The target was the enamine deaminase RidA from an unclassified Syntrophus.

Target sequence: METIRIRPKHFPVPVAPFSYAIKVIGGSFMFIPNQIPVDSRGQIVGKGDILSQATQVYENLKAILSERNVTFENIVKLTWYLTTRENWKPVVEVRNKYFKDKWPAATFVLLDRLSREDVLIELNAIAIIE

Starting nanobody, numbered sequentially: EVQLVESGGGLVQAGGSLRLSCAASGFTIDDKIAYWYRQAPGKEREWVAAILSSGLASYADSVKGRFTISRDNSKNTVYLQMNSLKPEDTAVYYCNVLEISRKTPAKHYWGQGTQVTVSS

Structure prediction before any mutation:
């Protein structure tokens, strides 16, 4: 299993934590659906609190990755959804506590509403496993 | 061992101000997210404010413009400045510090709480 991060010639070093493209050779794909900011009882954590919600969706993602003994470094694609642009900066700061230097290809989406009332953020991922 | 100790609570008249402190020992808060929560009798604990290690802060709608969360990493302490206090702000206020690790579940440290009572 091998990943190659591709930066096109003359492209700048990314100003945000993402990769321009990732080539994957071997291994298997793990497709992870949208994680919502719910605890083990299915209750939304931190109503109105983007920092608690962002932390919870990343912790839910971490738990799924741990089922195959992989980490955030194994994520090759991350898509995240917000309900307002003002939440972008705090979410990026939370994200930076989970990723170090092996950034996924990333897509950001703004929507009027997400899957449930009071949900401020959702994210999904594609990870690679052995 | 790890401790969080809140102080600065008490009785105050409506319109008044209080400043809560949360002193951490046994670990540093420098790289951690800090929170204030509150719980009134018979109610669920609710989020009040949060502050990132960068100093970026956020607030519950009910306290915006009246409360300010801050941190002083050199004193290993988190603060909540509460202005224009209302009777509905009466609650036990809890400090919480969140430690995020890439490999293990995130860990919440809780203080014991400090009572704030706002009289009409």
């Amino acid at each position: 299993m091998e990943t190659i991060r591709i930066r096109p010639k003359h492209f700048p070093v990314p100003v945000a934590p993402f990769s321009y493209a990732i080539k994957v050779i071997g291994g298997s794909f793990m497709f992870i659906p949208n994680q919502i900011p719910v605890d083990s009882r299915g209750q939304i954590v931190g109503k109105g609190d983007i920092l608690s919600q962002a932390t919870q969706v990343y912790e839910n993602l971490k738990a799924i990755l741990s089922e195959r003994n992989v980490t955030f470094e194994n994520i090759v694609k991350l898509t995240w959804y917000l309900t307002t642009r003002e939440n972008w900066k705090p979410v990026v700061e939370v994200r930076n506590k989970y990723f170090k230097d092996k950034w996924p290809a990333a897509t950001f989406v703004l929507l009027d509403r997400l899957s449930r009332e009071d949900v401020l953020i959702e994210l999904n991922a594609i990870a690679i496993i052995e | 061992e790890v401790q969080l100790v809140e102080s600065g609570g008490g009785l105050v008249q409506a319109g008044g101000s209080l400043r809560l402190s949360c002193a951490a020992s046994g670990f540093t808060i420098d790289d951690k997210i800090a929170y204030w929560y509150r719980q009134a009798p018979g109610k669920e604990r609710e989020w009040v404010a949060a502050i990132l290690s960068s100093g970026l802060a956020s607030y519950a709608d009910s306290v915006k413009g009246r409360f300010t969360i801050s941190r002083d990493n050199s004193k290993n302490t988190v603060y909540l400045q509460m202005n224009s206090l209302k009777p509905e702000d009466t609650a036990v206020y809890y400090c919480n510090v969140l430690e995020i690790s890439r490999k293990t579940p995130a860990k919440h440290y809780w203080g014991q709480g400090t009572q704030v009572t706002v009289s009409s």

All structures and binding changes described here were computed, not measured.

## Design 1: Ala57 and Lys107

The binder's Ala57 to Thr (CDR2) and Lys107 to Arg (CDR3) changed two residues without stable target contacts. Compared with the starting nanobody, the pair produced tighter predicted binding and became the incumbent. Neither new residue engaged the target. Binder Leu56 gained contact with target Glu93, and binder Trp47 lost a hydrogen bond to target Asp49, but these shifts did not clearly explain the gain.

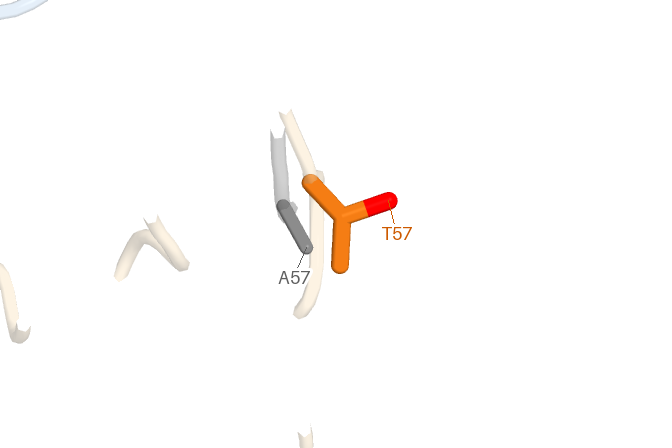
Ala57 to Thr, with the old side chain gray and the new one orange; target residues, blue in close-ups, are too distant to appear here. The close-ups each come from a single predicted structure, whose polar contacts are dashed; the text follows the consensus of the predictions, so the two can differ.

## Design 2: Leu56

Leu56 to Ala shortened a CDR2 side chain that lay against target Lys89, Pro90 and Glu93. The predicted effect on affinity was strongly detrimental. The binder could no longer be placed confidently, suggesting that this helical patch needed more nonpolar bulk than a methyl group.

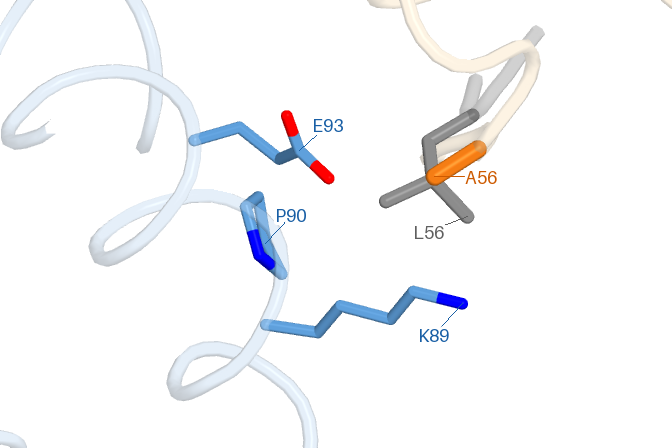
Leu56 to Ala, with target Lys89, Pro90 and Glu93.

## Design 3: His108

His108 to Arg replaced a CDR3 residue that had no consistent target partner. Introducing it was predicted to raise binding greatly, and it was carried forward. Arginine hydrogen-bonded to target Ser52, probably thanks to its longer reach. Binder Tyr35 and Trp47 also gained hydrogen bonds, to target Asp49 and the Lys47 backbone respectively, although binder Arg102 lost one to the target's Tyr98 backbone.

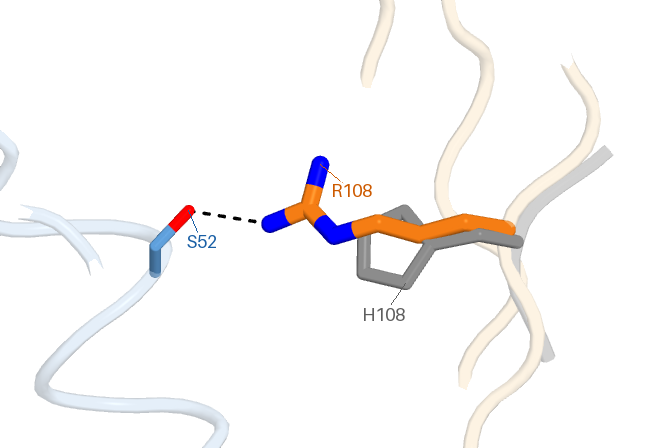
His108 to Arg, with target Ser52.

## Design 4: Ile33 and Arg102

Ile33 to Val (CDR1) came with Arg102 to Gln (CDR3). The isoleucine had touched target Lys97, and the arginine target Tyr98 and Lys100. Following both mutations, the modelled complex showed severely impaired binding. Val33 only grazed target Leu51, while Gln102 kept contact with Lys100 and hydrogen-bonded to the Tyr98 backbone. Lost packing against Lys97 may have mattered, but neither mutation was tested alone.

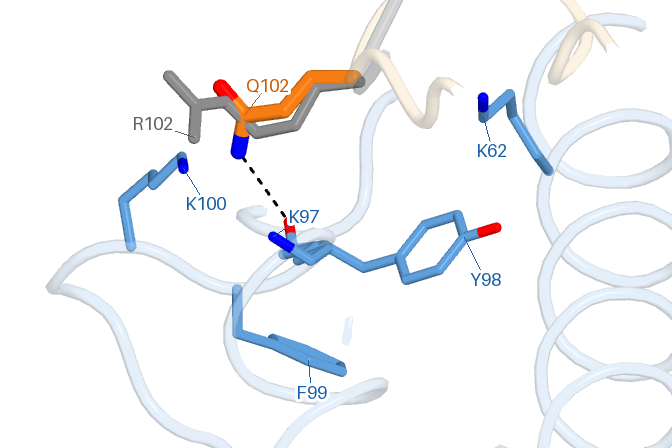
Arg102 to Gln, with target residues including Tyr98 and Lys100.

## Design 5: Ile100

Ile100 to Ser altered a CDR3 residue nestled among target Thr55, Lys97 and Tyr98. With it, the binder was predicted to bind far less tightly. Serine made only glancing contacts, and was probably too small and polar to cover the tyrosine ring and the lysine's hydrocarbon stem.

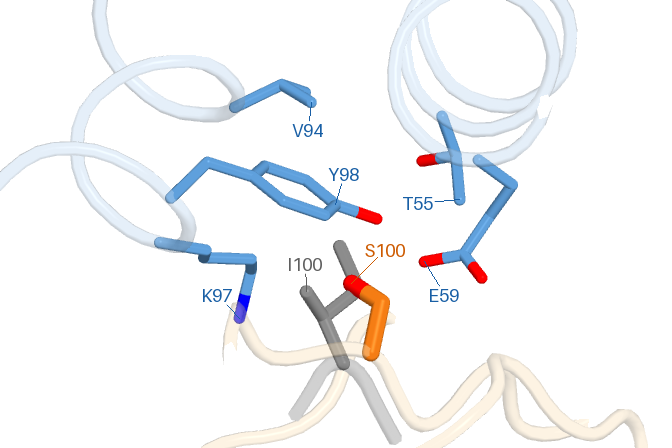
Ile100 to Ser, with target residues including Thr55, Lys97 and Tyr98.

## Design 6: Arg102

Arg102 to Met removed the binder's positive charge from beside target Tyr98 and the likewise positive Lys100. Against the incumbent, it produced looser predicted binding. Methionine kept both contacts, so relieving the apparent repulsion brought no net benefit. The local contacts did not explain the decline, though binder Trp47 lost its hydrogen bond to target Lys47.

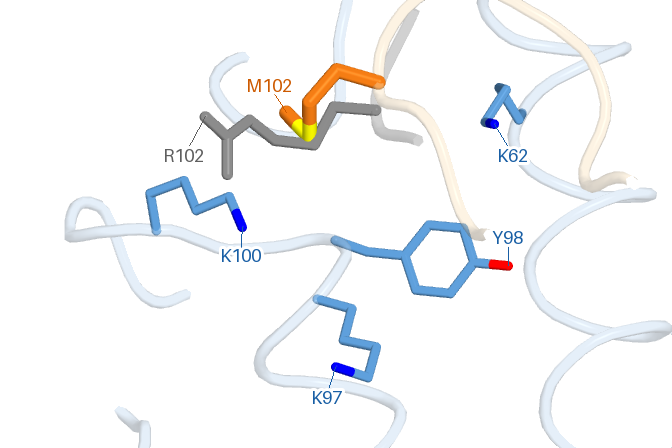
Arg102 to Met, with target Lys62, Lys97, Tyr98 and Lys100.

## Design 7: Leu98

Leu98 to Pro changed a residue at the base of CDR3 that rested on target Thr55. The computed effect on affinity was highly detrimental, and no reliable binding arrangement emerged. Proline restricts the backbone and lacks an amide hydrogen, so it may have distorted the loop besides removing the leucine contact.

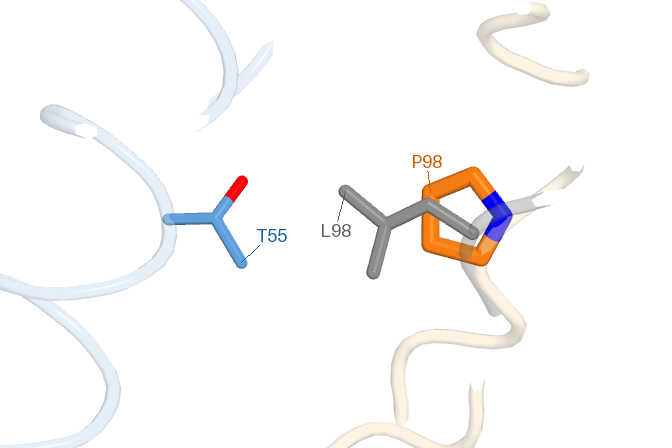
Leu98 to Pro, with target Thr55.

## Design 8: Leu52

Leu52 to Phe enlarged a CDR2 residue touching target Leu51 and Glu93. Introducing it was expected to lower binding sharply. The ring additionally reached target Val94 and Lys97, but binder Ile33 lost its Lys97 contact, and binder Tyr35 and Trp47 lost hydrogen bonds. The extra bulk plausibly displaced the surrounding interface.

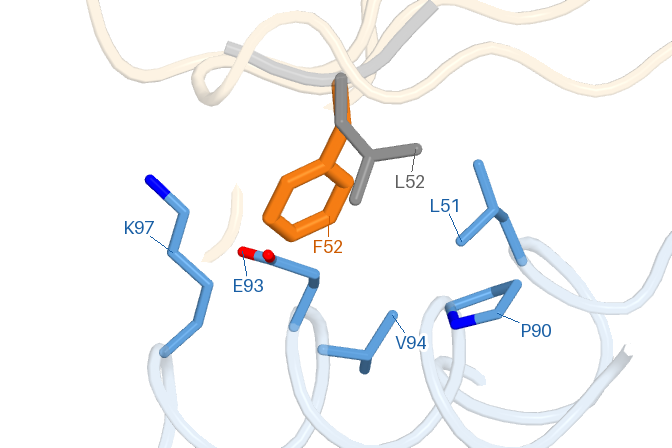
Leu52 to Phe, with target residues including Leu51, Glu93, Val94 and Lys97.

## Design 9: Leu56

Leu56 to Ile moved the branch point of the binder side chain facing target Lys89, Pro90 and Glu93. Afterward, the complex showed essentially unchanged predicted binding, and the incumbent stayed. Isoleucine retained only the Lys89 contact, while binder Leu52 picked up Pro90, perhaps compensating.

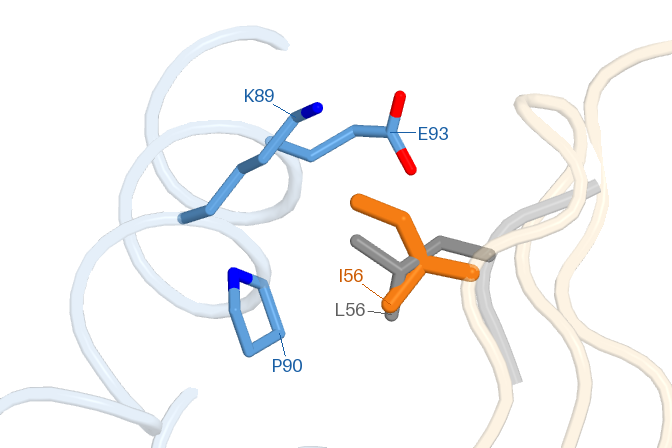
Leu56 to Ile, with target Lys89, Pro90 and Glu93.

## Design 10: Ser54 and Arg102

Ser54 to Asp (CDR2) was paired with Arg102 to Lys. The serine had hydrogen-bonded to target Glu93, and the arginine had lain against target Tyr98 and Lys100. With both, the modelled binder appeared to bind much less tightly. Asp54 put a negative charge beside Glu93, and Lys102 merely brushed the target. Repulsion was a plausible cause, though either mutation could have contributed.

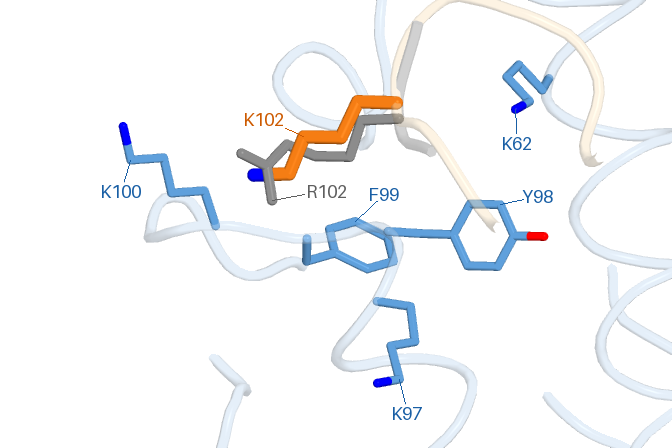
Arg102 to Lys, with target residues including Tyr98 and Lys100.

## Design 11: Tyr35

Tyr35 to Arg replaced a CDR1 residue that leaned on target Asp49 and hydrogen-bonded to it and to target Ser52. Relative to the incumbent, this gave looser computed binding. Arginine formed a salt bridge with Asp49 and bonded to Ser52, but binder Arg108 and Trp47 lost their hydrogen bonds. The salt bridge apparently did not repay the disruption of that network.

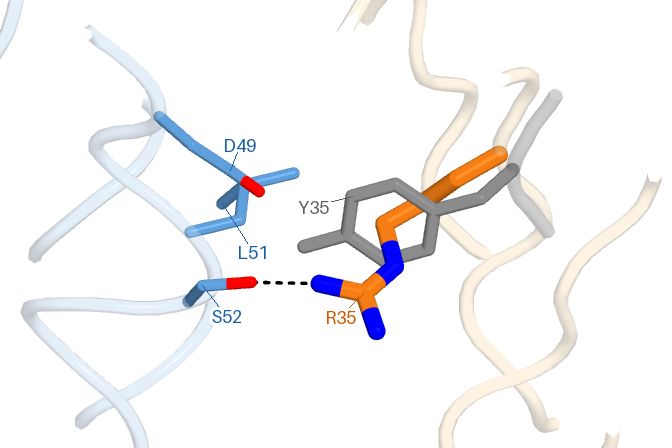
Tyr35 to Arg, with target Asp49, Leu51 and Ser52.

## Design 12: Ser54

Ser54 to Ile removed the binder hydroxyl that bonded to target Glu93. The expected effect on affinity was very damaging. Isoleucine sat against the glutamate without a hydrogen bond. Both this result and the aspartate design were consistent with a need for a small hydrogen-bond donor here.

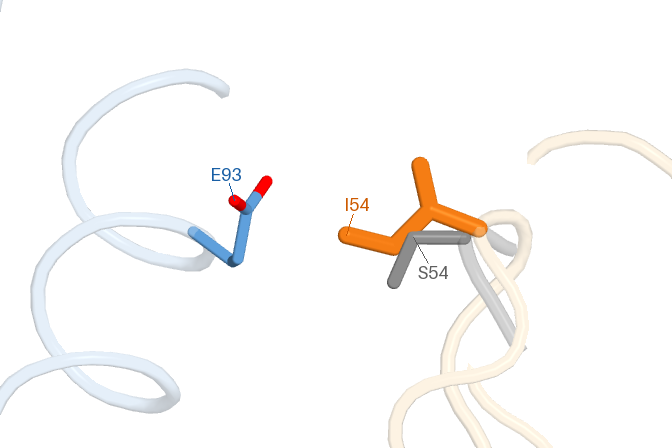
Ser54 to Ile, with target Glu93.

## Design 13: Leu56 and Arg102

Leu56 to Met changed the binder's contact with target Lys89, Pro90 and Glu93, while Arg102 to Glu reversed its charge beside target Tyr98 and Lys100. Introducing both was predicted to lower binding substantially. Methionine kept the leucine's partners, and glutamate formed a salt bridge with Lys100. However, binder Tyr35 and Trp47 lost hydrogen bonds, which may have outweighed it. Neither mutation's share could be separated.

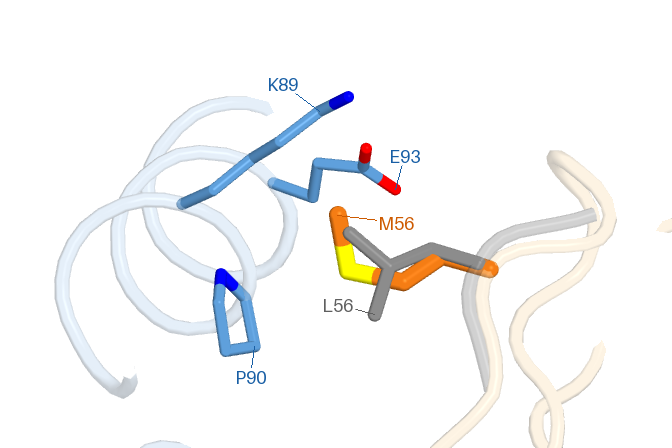
Leu56 to Met, with target Lys89, Pro90 and Glu93.

## Design 14: Ser58

Ser58 to Met lengthened a CDR2 residue that just reached target Ile50. Following this mutation, the complex showed improved predicted binding, and the design became the incumbent. Methionine contacted target Ile50, Leu51 and Pro90, probably covering a hydrophobic patch that serine had left exposed.

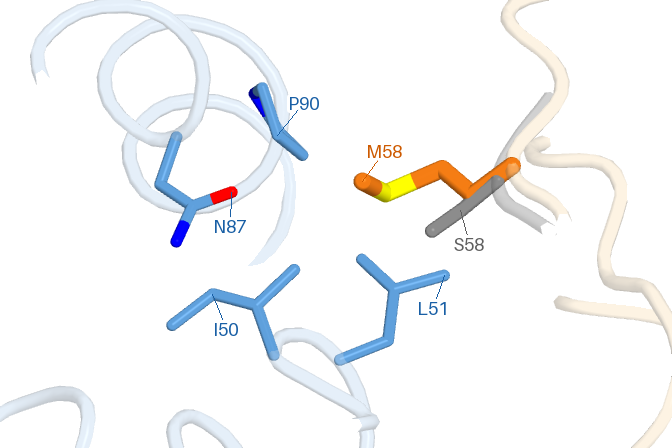
Ser58 to Met, with target Ile50, Leu51, Asn87 and Pro90.

## Design 15: Ala50

Ala50 to Leu enlarged a CDR2 residue in faint contact with target Leu51. With it, the binder was predicted to bind less tightly. The new leucine engaged Leu51, but binder Met58 lost that same contact, suggesting that the two competed for space.

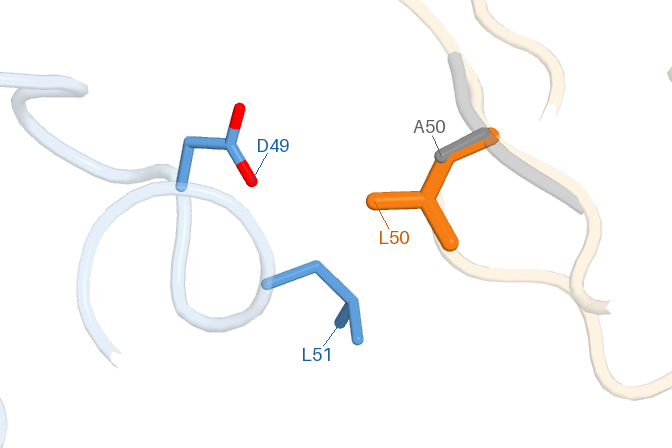
Ala50 to Leu, with target Asp49 and Leu51.

## Design 16: Ala34 and Leu56

Ala34 to Pro (CDR1) accompanied Leu56 to Ile. In the incumbent, the alanine had no lasting target contact and the leucine touched target Pro90. The pair produced tighter predicted binding, and both were kept. Pro34 stayed off the target, and Ile56 met target Lys89. Binder Leu52 gained Pro90, and the backbones of binder Ser53 and Ser54 bonded to target Glu93. Since Leu56 to Ile had been neutral earlier, proline may have helped by shaping the binder's backbone, but that earlier test lacked Met58, so the credit remained uncertain.

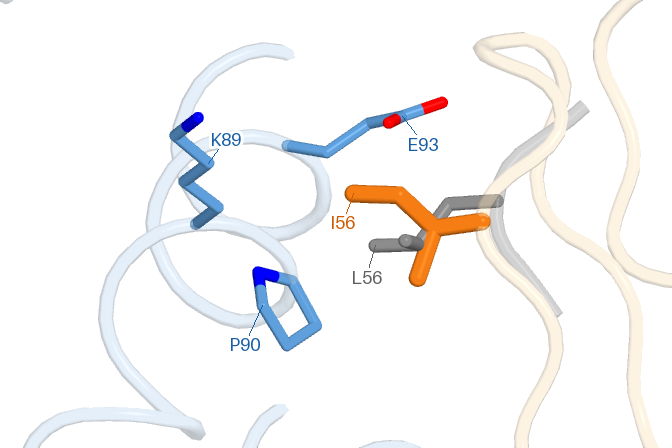
Leu56 to Ile, with target Lys89, Pro90 and Glu93.

## The resulting binder

Design 16 was the best overall, with far stronger predicted binding than the start. It carried Ala34 to Pro, Leu56 to Ile, Ala57 to Thr, Ser58 to Met, Lys107 to Arg and His108 to Arg, and its interface was modelled with confidence.

Final sequence: EVQLVESGGGLVQAGGSLRLSCAASGFTIDDKIPYWYRQAPGKEREWVAAILSSGITMYADSVKGRFTISRDNSKNTVYLQMNSLKPEDTAVYYCNVLEISRKTPARRYWGQGTQVTVSS

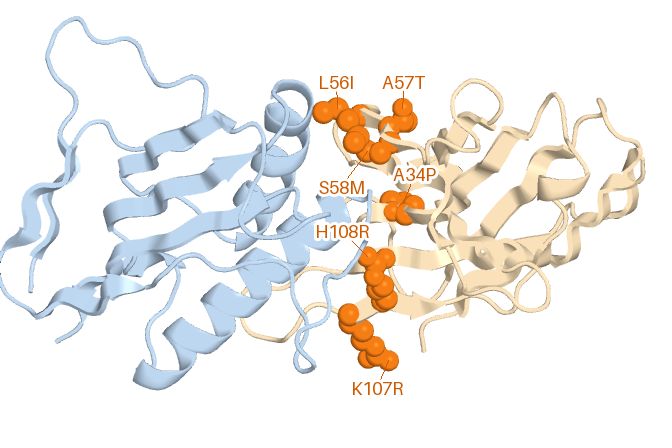
The final complex, with the target pale blue, the binder pale orange and the mutated side chains as orange spheres.

The predictions favored fitted, nonaromatic hydrophobic side chains on the binder: Leu52 and Met58 over target Leu51 and Pro90, leucine or isoleucine at 56 beside target Lys89, and Leu98 and Ile100 around target Thr55, with Ile100 also covering target Lys97 and Tyr98. They also favored hydrogen-bond donors on the binder: Ser54 for target Glu93, Tyr35 for target Asp49 and Ser52, Arg108 for that same serine, and framework Trp47 for the target's Lys47 backbone. That last bond disappeared in many lower-ranked designs. Arginine remained preferred at binder position 102, although only methionine was tested there alone.

The predictions argued against shrinking binder positions 56 or 100, enlarging 50 or 52, placing proline at 98, or removing the hydroxyl at 54. New salt bridges and added contacts did not pay off when the existing hydrogen bonds around target Lys47, Asp49 and Ser52 were disrupted.